Researcher: The target is a helix-turn-helix conjugative transposon-like domain-containing protein from Bacillales.

Target sequence: MSKELVALVEKSKYDDTALLDVIQFFEPKLKNCLYQTHPIYREDLRQDLTIILIKTIKKYDVHSVPGFWEMKNRFSNP

Starting minibinder: MYRRLVRSFFREELEALREAFSRPPSSRSEEERERREAAWAFILEVLFSLLGYAIGRREGRDPEEAREEVFREFFREAAR

Computed backbone of the complex, before any changes:
């Protein structure tokens, strides 16, 4: 799962099918965000969340992302 | 403030993180570890951004401030 995801994200920068696969990977979480909002606002929220998701995928740089343990240590230090 | 929401939204991620905390960080190849950490960082970055924005829209708050509160609450829950 996680091994395949990083490869898809890198490929998504030049392959629209890979981009769609990454978006589908997050579909359950996107729905979760929508269901926490009143039905009237859900379509507008879906459009905005989809834009955010695409932007995050496109800006992702595996070489500049801090490691998991670094993120943990930064939080644990008051 | 967002404790219940973070616990429900990130349930699978928190379970996976707690399992990682209970194991010594060894035995795996360095390449596999780096790929796993990169995947986690990406997943969390996406999820913090999505939830932060949704909260901002729901509560009329700055989405970046909401994202930072979600970020802090997530790691607070993970460190239990």
């Amino acid at each position: 799962m996680s091994k395949e995801l990083v490869a898809l994200v890198e490929k998504s920068k030049y392959d629209d099918t890979a981009l769609l696969d990454v978006i589908q990977f997050f579909e359950p979480k996107l729905k979760n965000c929508l269901y926490q909002t009143h039905p009237i606002y859900r379509e507008d929220l879906r459009q905005d969340l989809t834009i955010i998701l695409i932007k995050t995928i496109k800006k992702y740089d595996v070489h500049s992302v801090p490691g998991f343990w670094e993120m943990k240590n930064r939080f644990s230090n008051p | 403030m967002y404790r219940r929401l973070v616990r429900s939204f990130f349930r699978e991620e928190l379970e996976a993180l707690r399992e990682a905390f209970s194991r010594p960080p060894s035995s795996r190849s360095e390449e596999e570890r780096e790929r796993r950490e990169a995947a986690w960082a990406f997943i969390l970055e996406v999820l913090f951004s999505l939830l932060g924005y949704a909260i901002g829209r729901r509560e009329g708050r700055d989405p970046e401030e909401a994202r930072e509160e979600v970020f802090r609450e997530f790691f607070r829950e993970a460190a239990r």

Modeller: All structures and binding outcomes here come from computed models of the complex, not from measurements.

Researcher: Does mutating the binder with F9W+V46L+R57Y improve on the start?

Modeller: No, it's predicted to be a large step backward. W9 and L46 keep their predecessors' contacts. Y57 trades a salt bridge to target D48 for hydrogen bonds to D48 and the D44 backbone, while binder Y53 loses its hydrogen bond to D48. Losing the charge pair may hurt, but no mutation is isolated.

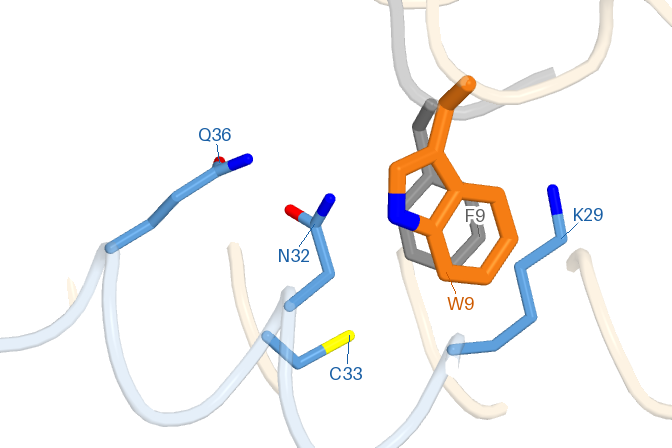
Binder F9W beside target K29, N32, C33 and Q36, with the old side chain gray, the new orange and the target blue. Only one of the repeated predictions is pictured each time, with dashes for its possible hydrogen bonds; some don't hold up in repeat predictions, and the text doesn't count them.

Researcher: What is the expected outcome of Y53V?

Modeller: Probably unchanged binding. Valine gives up target L45 and the hydrogen bond to D48 but still meets D48, L49 and I52, suggesting that bond is dispensable.

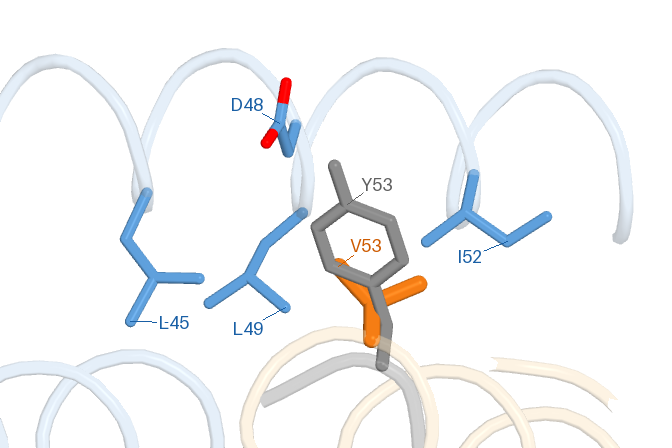
Y53V beside target L45, D48, L49 and I52.

Researcher: Is A39G+Y53P an improvement or a regression?

Modeller: Neither; predicted binding is on par. G39 only grazes target S2, where alanine packed, and binder W40 now rests there. P53 retains target L49 and I52, despite proline's tendency to disrupt helices.

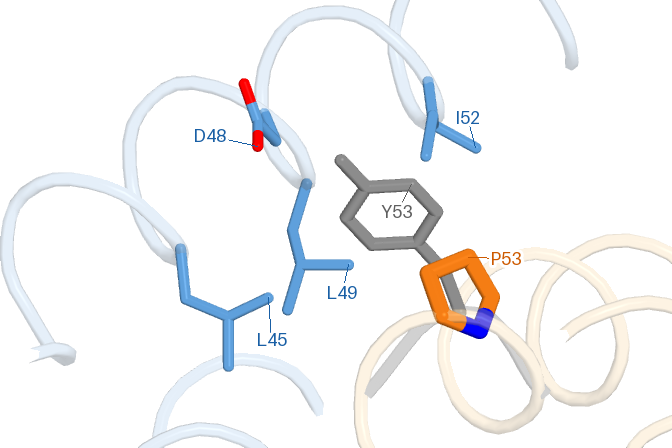
Y53P with target L45, D48, L49 and I52.

Researcher: Up, down or flat after A20F?

Modeller: Flat, by prediction. Alanine in the binder's first helix brushes target W69, and the larger ring finds no lasting partner.

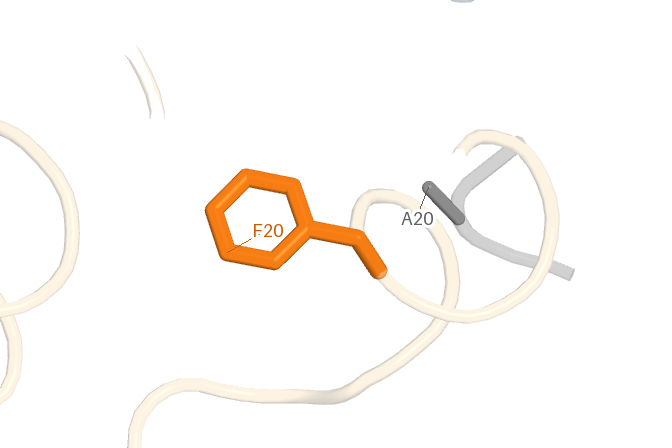
A20F, with no target residue near enough to draw.

Researcher: Does R72Y beat the current lead?

Modeller: No, modelled binding is level. Both side chains lie against target F75 from the binder's third helix, so an aromatic partner seems to add little.

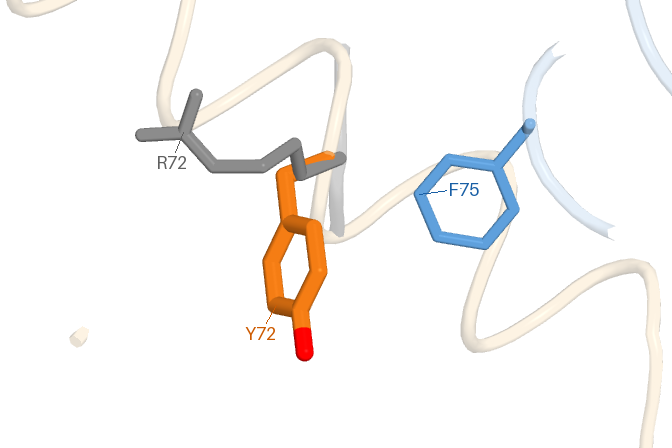
R72Y beside target F75.

Researcher: What should we expect from E45I+Y53K?

Modeller: Probably no change in binding. I45 remains marginal near target T56. K53 touches target D48, L49 and I52, but forms no salt bridge with D48 despite the opposite charge.

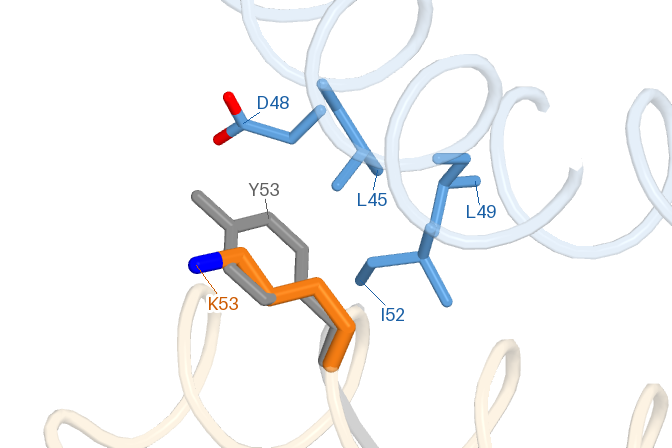
Y53K near target L45, D48, L49 and I52.

Researcher: Is A41L+F42Y+V46H a gain or a loss?

Modeller: A large predicted loss. The binder can no longer be placed reliably. Its F42 sat among target L5, V9, V22, F26, I57 and Y60, and its V46 against F26, L53 and T56. Polar groups plausibly suit this greasy surface poorly, though enlarging peripheral binder A41 could contribute.

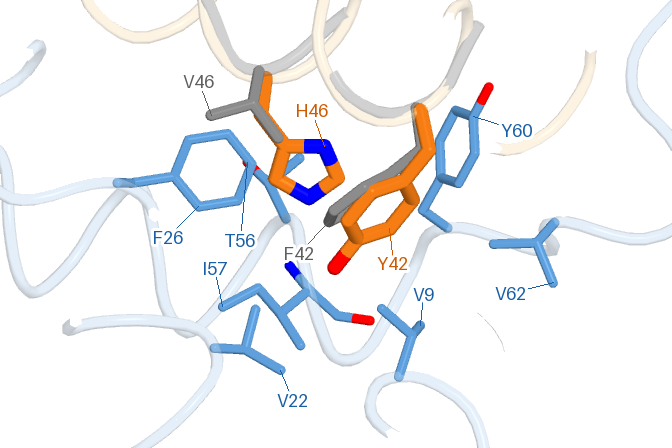
F42Y+V46H with target V9, V22, F26, T56, I57 and Y60.

Researcher: Which way does binding go with S27E+A39G?

Modeller: Up, in the prediction, making this the current lead. Binder loop position 27 has no stable contact before or after. G39 skims target S2, V6 and Y60, and binder W40 again settles against S2. A39G brought no gain alongside Y53P, so the contacts don't establish which mutation helps.

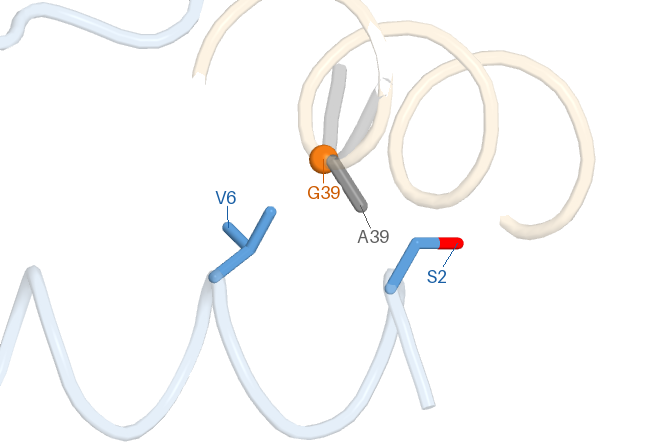
A39G beside target S2 and V6.

Researcher: Does adding F42D+L50H improve things?

Modeller: No, predicted binding falls sharply, with no dependable arrangement of the complex. Aspartate puts charge where binder F42 met a hydrophobic cluster, and histidine replaces a leucine lying against target L49. Burying either could be costly.

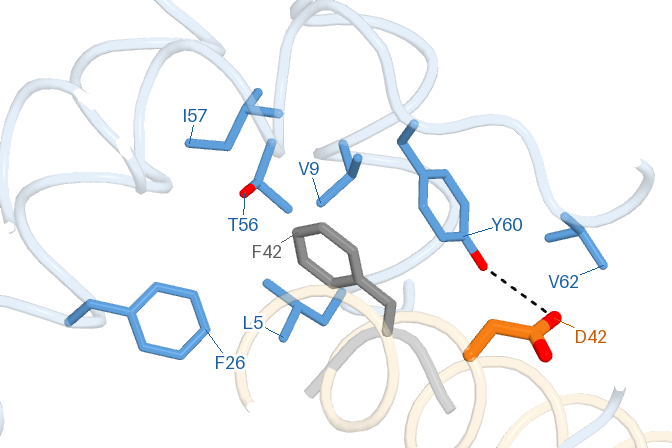
F42D among target L5, V9, F26, T56, I57 and Y60.

Researcher: What is the forecast for W40L?

Modeller: Probably improved binding, and it joins the current lead. Tryptophan leaned on target S2 and F68, whereas leucine hardly reaches S2. Binder F42 gains a backbone hydrogen bond to target Y60, while binder E45 and L50 pick up target Y60 and I52, respectively. Less bulk may let the second helix seat better.

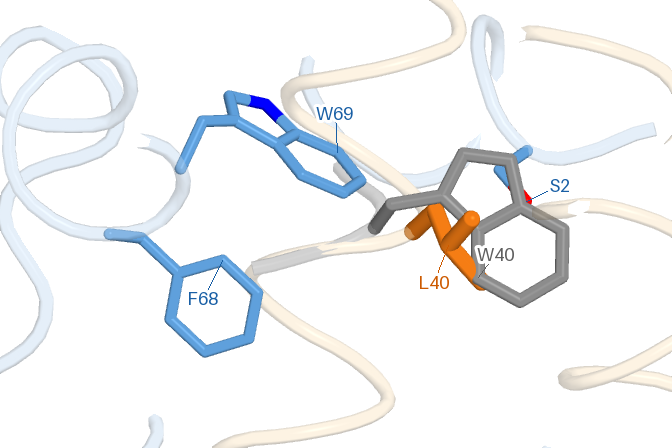
W40L with target S2, F68 and W69.

Researcher: Is L50N+F75D progress or a regression?

Modeller: A severe predicted regression, leaving the binder's placement uncertain. Binder L50 covered target L49 and I52, and binder F75 met target F68 and K72. Short polar replacements probably forfeit that packing, though their effects can't be separated.

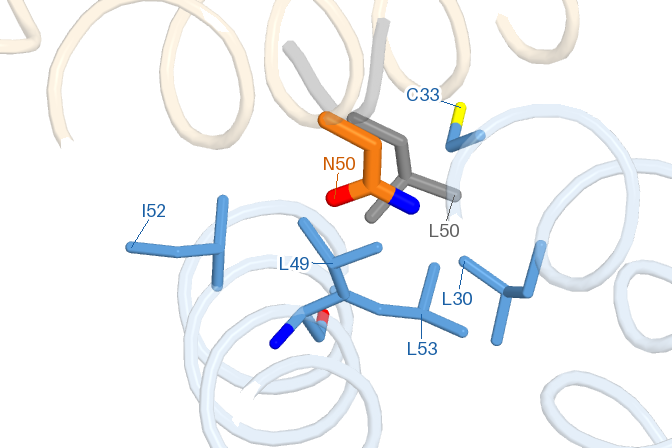
L50N near target L30, C33, L49, I52 and L53.

Researcher: Up, down or flat for R36Y+L44Y?

Modeller: Down, as modelled. Y36 engages target S2 more than arginine did, and Y44 keeps target F68. However, the contacts with target Y60 and I52 gained through W40L disappear, perhaps because the rings shift the helix.

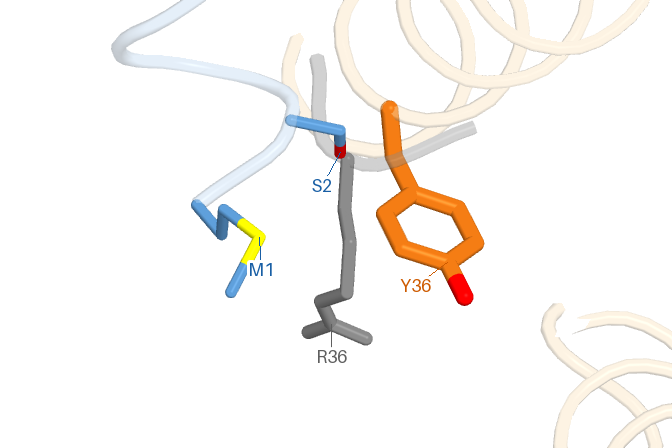
R36Y beside target M1 and S2.

Researcher: Is F42L+S49R+R57F better than the current lead?

Modeller: Yes, it's a predicted improvement, and all three carry forward. L42 keeps target L5, V9 and Y60, adds V6, and releases V22, F26 and I57. R49 packs against target T56, which serine scarcely reached. F57 drops the salt bridge to target D48 but adds T37 and Y41 alongside L45. Broader packing along the helix may outweigh contacts lost by binder V46 and L50, but no single mutation earns the credit.

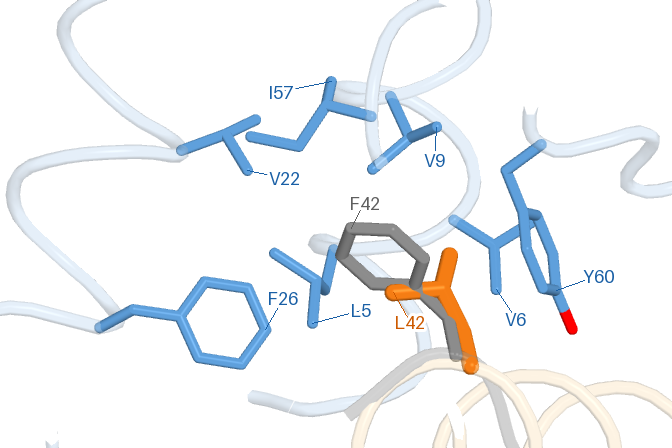
F42L among target L5, V6, V9, V22, F26, I57 and Y60.

Researcher: What is expected of A38F+F71Y?

Modeller: Probably diminished binding. F38 stays at the fringe near target V6, Y60 and V65, and Y71 keeps its contact with target F75. The contacts don't explain this decline.

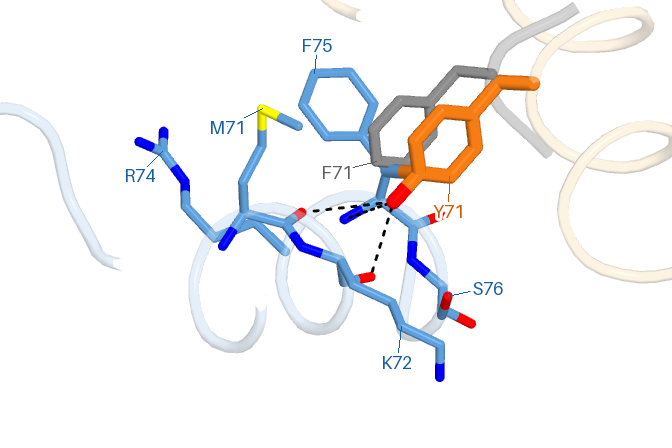
F71Y near target M71, K72, R74, F75 and S76.

Researcher: Does I43A+V46D+F48G advance the design or set it back?

Modeller: It sets predicted binding far back, and no convincing complex emerges. Alanine shortens a side chain that reached target L5, F25 and F26, while aspartate brings charge toward F26. Binder F48 had no consistent target contact, but glycine could loosen its helix.

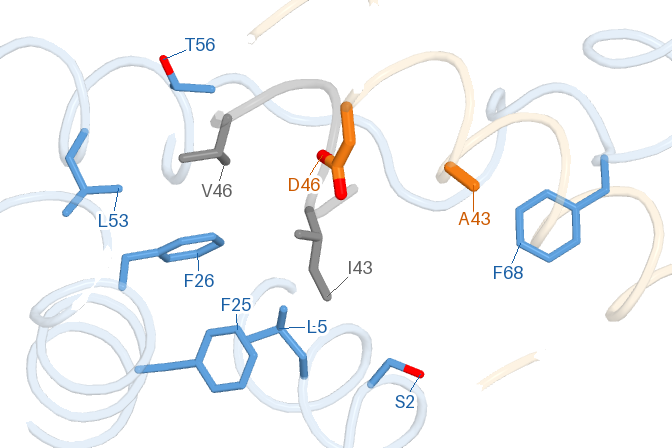
I43A+V46D, overlaid on the earlier design's pose, with target L5, F25, F26, L53 and T56.

Researcher: Does binding rise, fall or hold with G39V+L40W?

Modeller: It falls steeply in the prediction. V39 presses on target V6, which glycine only brushed, and W40 lacks even leucine's faint contacts. Crowding is a plausible cause, consistent with the earlier rounds at these positions.

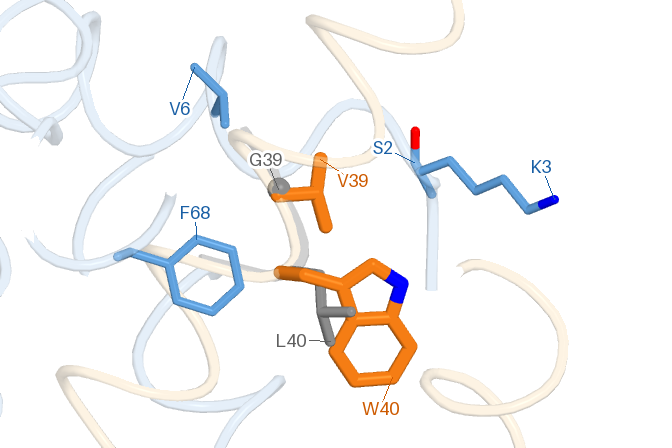
G39V+L40W with target S2, K3, V6 and F68.

Researcher: Is L40I+F75K an improvement?

Modeller: No, it's predicted to be on par. I40 loses light contacts with target S2 and F68, and K75 leaves target M71. Neither loss seems important, and the current lead stays.

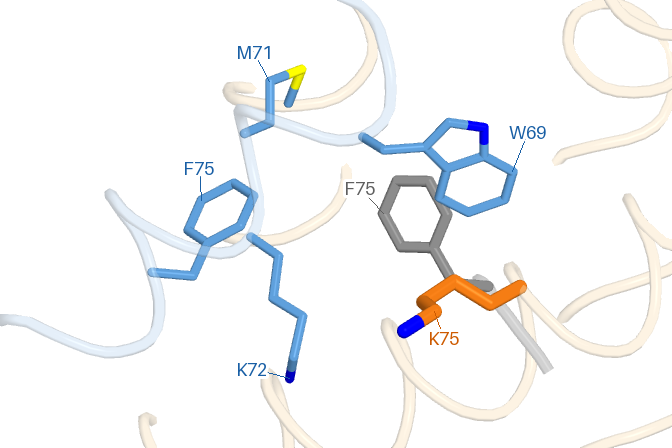
Binder F75K near target W69, M71, K72 and F75.

Researcher: Which design is best overall?

Modeller: The one carrying S27E+A39G+W40L+F42L+S49R+R57F. It has a confidently modelled interface and far better predicted binding than the start.

Final sequence: MYRRLVRSFFREELEALREAFSRPPSERSEEERERREAGLALILEVLFRLLGYAIGFREGRDPEEAREEVFREFFREAAR

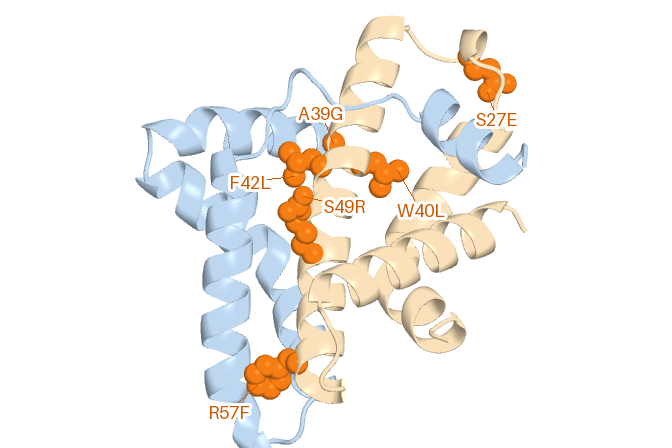
The final complex, target pale blue and binder pale orange, with side chains changed from the start as orange spheres.

Researcher: What does this target want from a binder?

Modeller: The predictions favor a largely hydrophobic face on the binder's second helix. Its L42, I43, V46 and L47 cover the target patch around L5, V9, F25, F26 and Y60. Binder L50 meets target L49 and L53, and binder F57 extends the face to target T37, Y41 and L45. Binder R49 offers a long side chain to target T56, though its benefit is seen only together with L42 and F57.

On the first helix, binder F9 lies against target K29, N32 and C33, binder E13 pairs with target K29, and binder L17 and F21 meet the area around target F68. These persist from the start, but none is tested alone.

The predictions also favor modest bulk at binder positions 39 and 40: glycine, followed by leucine or isoleucine. Binder position 53 tolerates varied side chains, and extra rings at the edges bring no gain. Above all, avoid polar or charged residues at binder positions 42, 46 and 50: every combination containing one is predicted to bind far worse.